A nanobody against an antibiotic biosynthesis monooxygenase

The binder covers a surface where the target's helices meet its beta strands. Hydrophobic side chains from both form a patch there, bordered by arginines and glutamates on the helices and by charged residues in nearby loops. The target is an antibiotic biosynthesis monooxygenase from Actinomycetes, possibly a single domain of it, and the binder is a 126-residue nanobody. Nothing here has been measured: the structures and all changes in binding are a model's predictions.

Target sequence: MINVTATFSVREGQNEAFEQAVAAARPHMLADEGCLRYDLQRVGRSTSDYVLLETYDSAEAIRRHGELEAFAALNREVEDLLAAEPVITVLKPVGEQVS

Starting nanobody: EVQLLESGGGLVQPGGSLRLSCAASGFALRDHTMSWVRQAPGKGPEWVSGILNFFFTRYYADSVQGRFTISRDNSKNTLYLQMNSLRAEDTAVYYCARDRTYYDDDLRLIRAIDSRGQGTLVTVSS

A model of the two together, with the target as the first chain:
């Protein structure tokens, strides 16, 4: 199990476009059995900040995710919607987890 | 046909600046992780900087952090490396590369270069 968080800051006025782009990509990401979670979260009371919660069963699943046409399309769709470079964190679970 | 063509190298004094260019053809540069790799005379290749296909996040080797800036222009399908505060130790042939570097299951970064161009020589000498 490998978790990934991607933290985004979205340009003013672009929230709906960003959310729609991620929502459209999500079914394609989850079609790979090794992609176990792909869930967009709004940061608390923020009007611009999001965290994408991703879970993969292996590093190979992460590699396959990076090769998807849907992933390339998502990157293209959101490139001009972001106010800042995203922060990506790759994580291993520690101890018991709530599923 | 995938092609990468580096340019912009030359002779420069220590403390000087150069901007390298890499014209890509046969693929859309924005869809791939791209890197600059350099090879000094008599040494093995050294990864310098990369821009990921994952939301275009940029990374730098410790030796160049704060001095070099990787960028790209999607309309020209061109990758750049702005090199400032150059040192004699930066003398090398610089290659633009399609990068397939990945994590293993222990989260170690495994470098893998898919293809690269012919290189452009940068010489830093007083």

Residues are numbered sequentially along each chain, not by an antibody scheme. At the start, the binder's CDR2 lies against the hydrophobic patch, CDR1 and part of the framework face target R76 and E79, and CDR3 reaches target R63 and the stretch from V90 to K92. Each mutant is made from the best design so far, called the parent, and compared with it. All edits are in the binder.

D105M replaces a CDR3 aspartate that hydrogen-bonds to the backbone of target A59 and, through its own backbone, to target K92. Computed binding goes down. The mutant cannot be placed reliably on the target, so its contacts are unknown, but methionine is probably a poor substitute for a short hydrogen-bonding side chain.

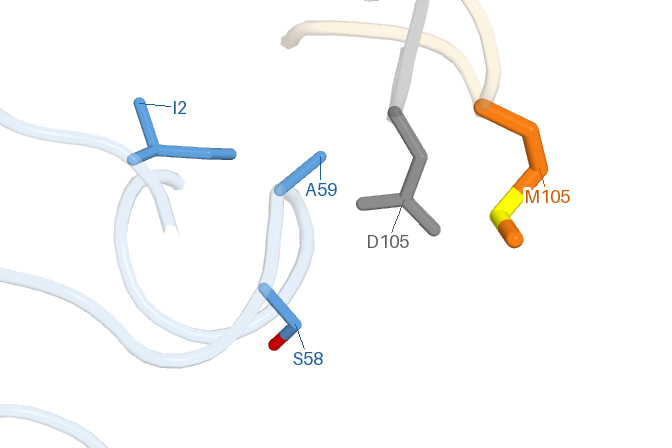
D105M near target I2, S58 and A59, with the old side chain in gray, the new one in orange and target residues in blue. Throughout, dashed lines are the polar contacts of just the one model drawn; the text goes by what most predictions agree on, which may be fewer bonds.

R58Y puts tyrosine in place of a CDR2 arginine that forms a salt bridge with target E85, a loop residue. The edit lowers computed binding. The modelled complex is too uncertain to read, though a neutral ring cannot supply the charge that pairs with the glutamate.

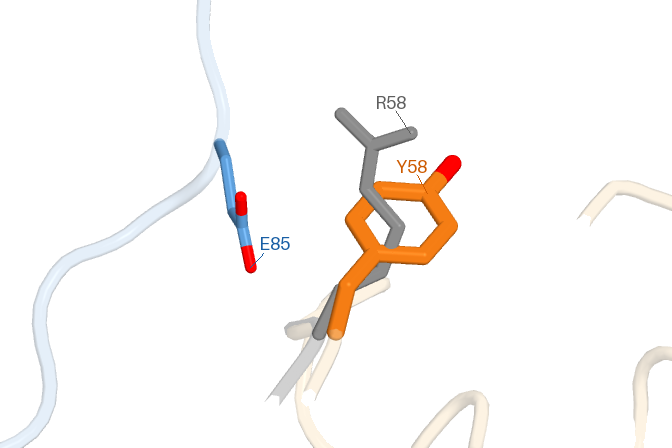
R58Y beside target E85.

F56H changes a CDR2 phenylalanine that rests against target N75 and E79 on a helix. Computed binding falls. The histidine only grazes target E79 and E85, and binder R72 loses its salt bridge to target E79, although binder F55 gains contact with target L82. The smaller, more polar ring seems to cover the helix less well.

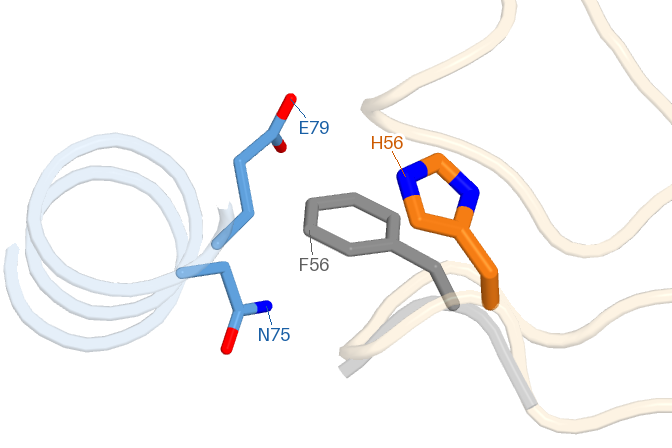
F56H with target N75 and E79.

D105N swaps the aspartate bonded to target A59 and K92 for its neutral amide. Computed binding holds about level, and the edit is not kept. Asparagine preserves the hydrogen bonds to both residues. Set beside the methionine result, this suggests that size and hydrogen bonding matter more here than negative charge.

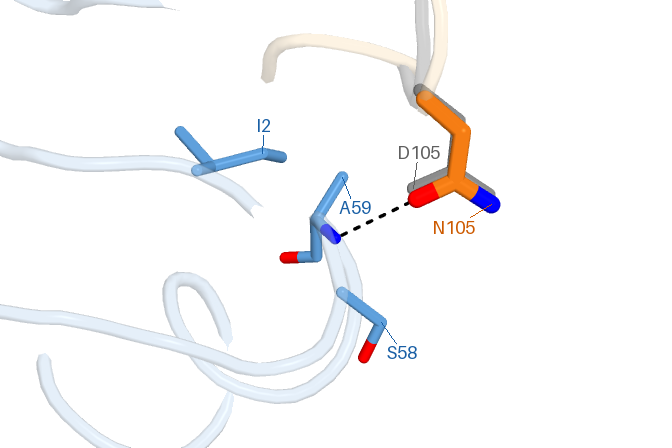
D105N with target I2, S58 and A59.

F55I alters the CDR2 ring that sits among target F8, L74, N75, V78 and P86, at a position whose backbone hydrogen-bonds to target N75. The result is a drop in computed binding. No dependable arrangement of the complex emerges; a shorter, branched side chain may fail to fill the space, despite being hydrophobic.

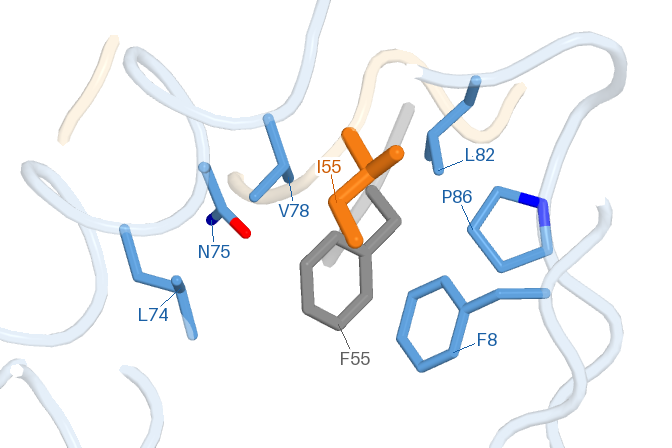
F55I among target F8, L74, N75, V78, L82 and P86.

L107I moves the branch point of a CDR3 leucine that touches target I2, V90, L91 and K92. There is no real change in computed binding, and the parent stays. Isoleucine keeps the contacts along target V90 to K92 but misses I2, while binder N53 loses its hydrogen bond to the backbone of target G66. A hydrophobic side chain of the same size appears to serve about as well.

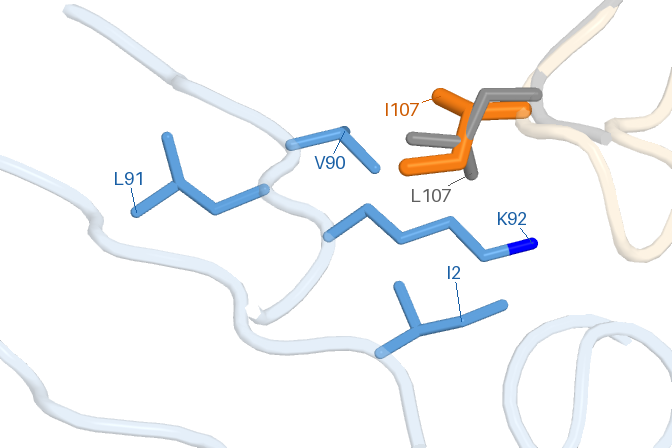
L107I against target I2, V90, L91 and K92.

R30Q removes the charge from a CDR1 arginine that lies along target R76 and forms a salt bridge with target E79. Computed binding is essentially unchanged, so the arginine remains. Glutamine still touches target R76 but makes no salt bridge. That pairing may be dispensable because binder R72 and N74, in the framework, also engage the same glutamate.

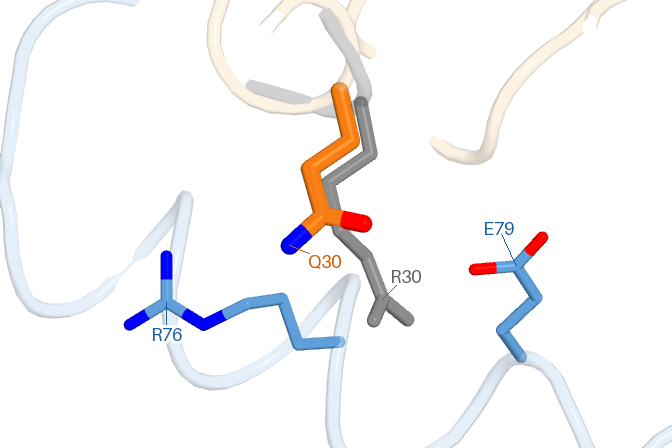
R30Q facing target R76 and E79.

R58A cuts the arginine paired with target E85 back to a methyl group. Computed binding goes down sharply. The mutant's position on the target is uncertain. Alanine gives up reach as well as charge, which could explain why it costs more than tyrosine does.

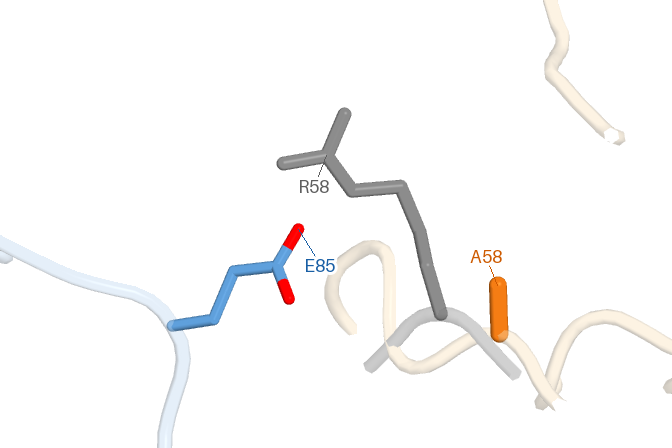
R58A next to target E85.

Y103N exchanges a CDR3 tyrosine, which leans on target V90 in a strand, for a small amide. A large fall in computed binding follows. The model offers no trustworthy contacts for this mutant, but asparagine presumably lacks the broad nonpolar face that suits a valine neighbor.

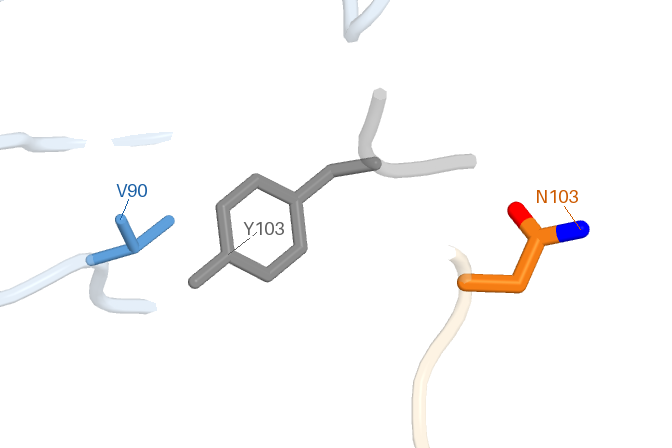
Y103N near target V90, with the mutant superimposed on the parent's pose.

F54Y adds a hydroxyl to a CDR2 ring that contacts target A6, F71 and I88. Computed binding goes up, and this mutant becomes the parent. The tyrosine retains those contacts and adds a hydrogen bond to target E54, while binder N53 loses its bond to target G66. The likely benefit is that the hydroxyl gives a partner to a carboxylate beside the hydrophobic patch without sacrificing the ring's packing.

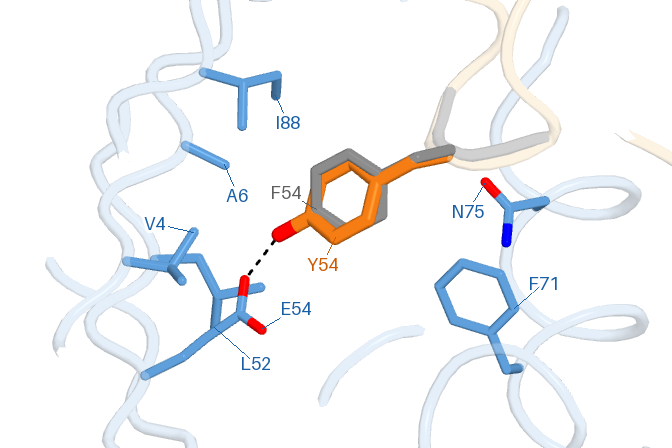
Binder edit F54Y among target V4, A6, L52, E54, F71, N75 and I88.

R58Y is now made on the parent carrying F54Y, where the arginine lies against target E85 and holds it by a salt bridge and a backbone hydrogen bond. Computed binding declines. Tyrosine keeps the packing and the backbone bond but not the salt bridge, which points to the lost charge as the cause. Other shifts may contribute: binder N53 regains its bond to target G66, and binder R100 comes close to the like-charged target R63.

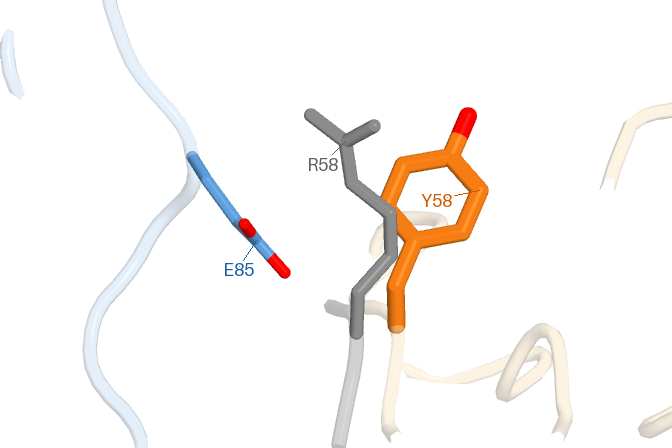
R58Y in the F54Y background, beside target E85.

L107W places a bulky indole where leucine meets target I2, V90, L91 and K92. This sends computed binding far down. Tryptophan touches target M1, I2 and K92 but leaves V90 and L91. Binder D105 also loses its backbone bond to target K92, and binder R100 approaches target R63. Since isoleucine is tolerated, the indole is probably too large and displaces part of CDR3.

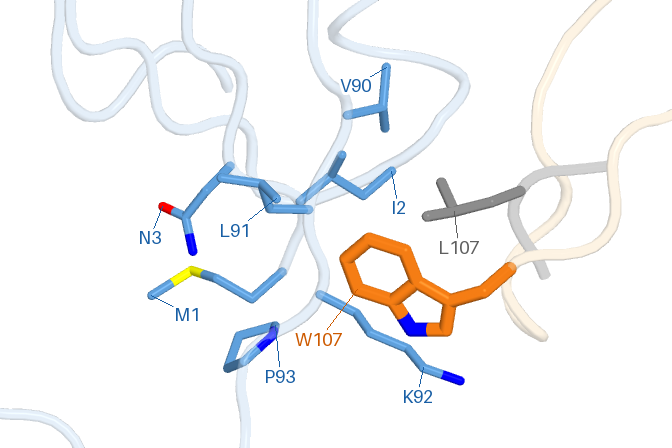
L107W with target M1 to N3 and V90 to P93.

D99S changes a CDR3 aspartate that has no lasting contact with the target. Computed binding rises, and the edit joins F54Y in the parent. Serine makes no lasting contact either, but the interface shifts: binder F55 gains target F71, and binder T57 trades target I88 for P86. The hydrogen bonds from binder N53 to target N75 and from binder D105 to target A59 disappear. These contacts do not clearly explain the gain, which may come indirectly from loop shape or the removal of a negative charge.

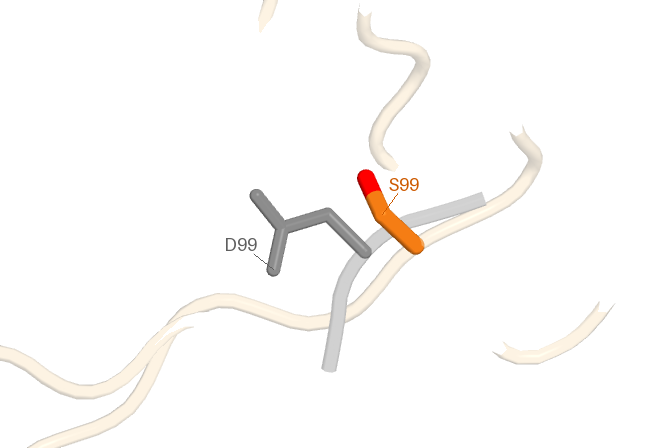
D99S, with no target residue near enough to be drawn.

Y103R brings a positive charge to the position where tyrosine covers target V90. Computed binding drops steeply. The arginine leaves the valine to touch target I62 and form a salt bridge with target E54. Among other shifts, binder D105 gains a salt bridge to target K92, while binder L107 comes away from target I2 and K92. The new charge pairs apparently cannot repay the lost packing. With the asparagine result, this suggests a need for the aromatic ring that its sparse contacts would not reveal.

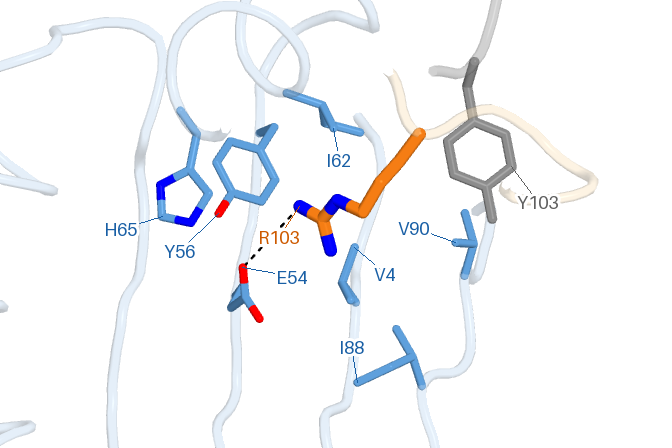
Y103R among target V4, E54, Y56, I62, H65, I88 and V90.

T57Y enlarges a CDR2 threonine that sits against the target loop at E85 and P86. The mutant shows much lower computed binding. Despite its size, tyrosine makes only glancing contact with those residues. A compact side chain probably fits close to this loop in a way that a long, rigid ring cannot.

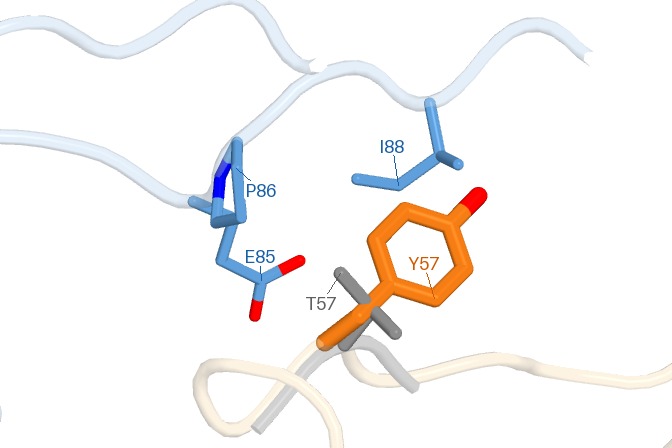
T57Y beside target E85, P86 and I88.

N53L makes a hydrophobic residue of a CDR2 asparagine that, in this parent, only brushes target G66, F71 and N75. Computed binding goes down. Leucine touches the same residues just as lightly, so the contacts leave the result unexplained. The asparagine might help to shape the loop that presents the neighboring aromatic rings.

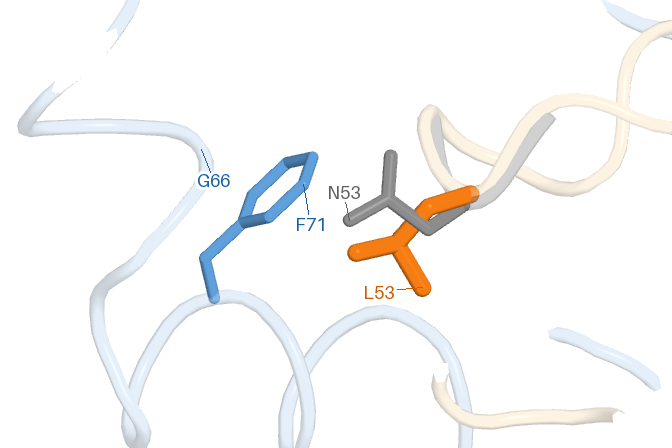
N53L near target G66 and F71.

F56G removes the side chain that covers target N75 and E79. The edit brings computed binding down. Glycine has only a faint contact with target E85, and binder F55 loses target F71, although binder N53 recovers its backbone bond to target N75. As with histidine, poorer coverage of the helix is the likely cost, and glycine may also loosen the loop.

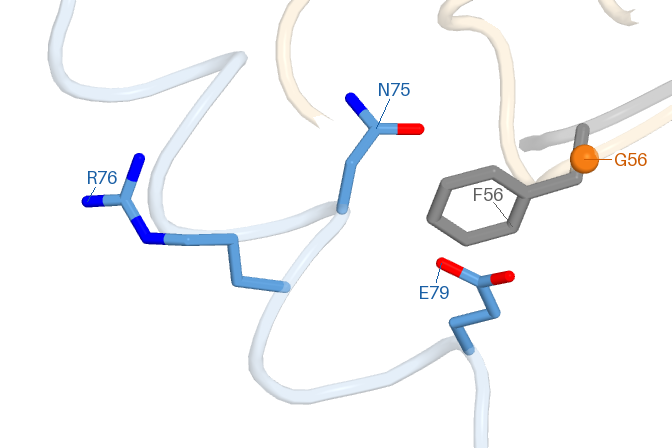
F56G with target N75, R76 and E79.

F55H substitutes imidazole for the phenyl ring now surrounded by target F8, F71, L74, N75, V78 and P86. Computed binding falls a long way. Histidine contacts target F8, F71, P86 and I88 but loses L74, N75 and V78, along with the backbone bond to N75. Binder T57 and R58 also lose contacts with the target loop around E85. A small polar ring seems ill suited to this largely hydrophobic pocket.

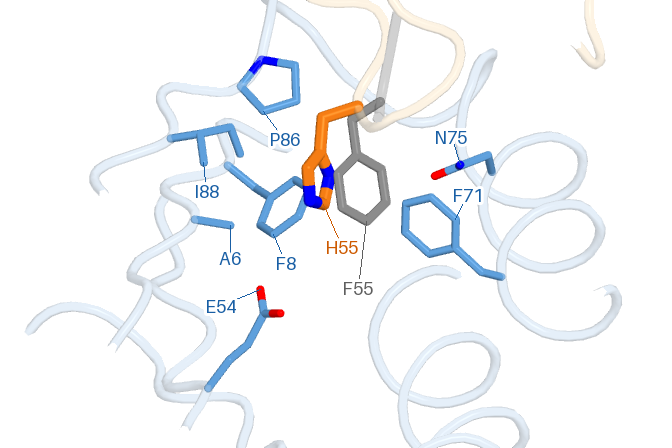
F55H among target A6, F8, E54, F71, N75, P86 and I88.

F55W puts a larger ring system in place of the same phenylalanine, between target F8, P86 and the helical residues from F71 to V78. Computed binding stays about where it is, and the parent is retained. Tryptophan keeps the phenylalanine's contacts, including the backbone bond, and adds target I88. Binder F56 gains target L82 and P86, while binder T57 loses target P86. Taken with isoleucine and histidine, this implies that the pocket prefers a large hydrophobic aromatic, with no reward for bulk beyond phenylalanine.

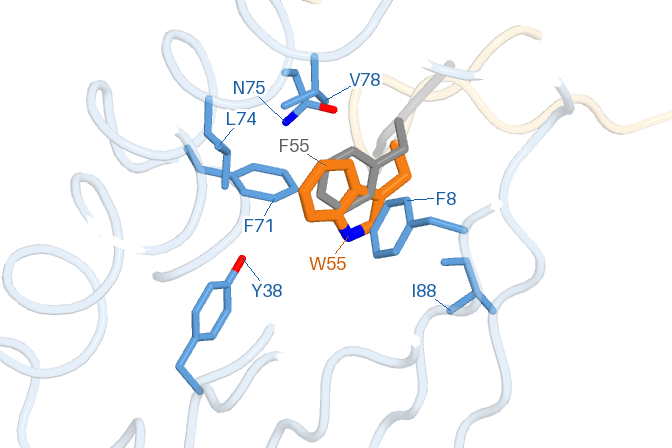
F55W among target F8, Y38, F71, L74, N75, V78 and I88.

The best design overall is F54Y+D99S. Its computed binding is far above that of the starting nanobody, although its interface is predicted with only moderate confidence.

Final nanobody: EVQLLESGGGLVQPGGSLRLSCAASGFALRDHTMSWVRQAPGKGPEWVSGILNYFFTRYYADSVQGRFTISRDNSKNTLYLQMNSLRAEDTAVYYCARSRTYYDDDLRLIRAIDSRGQGTLVTVSS

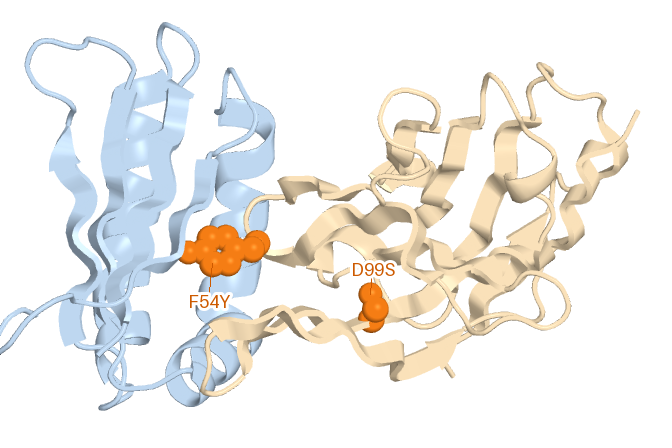
The final complex, with the target in pale blue, the binder in pale orange and the side chains changed by F54Y+D99S as orange spheres.

Against this target, the predictions favor an aromatic CDR2 on the hydrophobic patch. Binder position 54 does better with tyrosine, which keeps its packing while hydrogen-bonding to target E54. Position 55 takes phenylalanine or tryptophan, and position 56 favors phenylalanine over the helix. Around these rings, the preferred binder residues are asparagine at 53, a compact threonine at 57 and arginine at 58 to pair with target E85. In CDR3, the predictions favor tyrosine at 103 against target V90, leucine or isoleucine at 107, and serine over aspartate at 99, even without direct contact.

The charges at binder positions 30 and 105 look optional, at least in the starting design, where glutamine and asparagine respectively stand in for them. The edits that the predictions argue against are smaller or more polar side chains at 55 and 56, loss of the ring at 103, loss of the charge at 58, bulky rings at 57 and 107, and hydrophobic replacements at 53 and 105.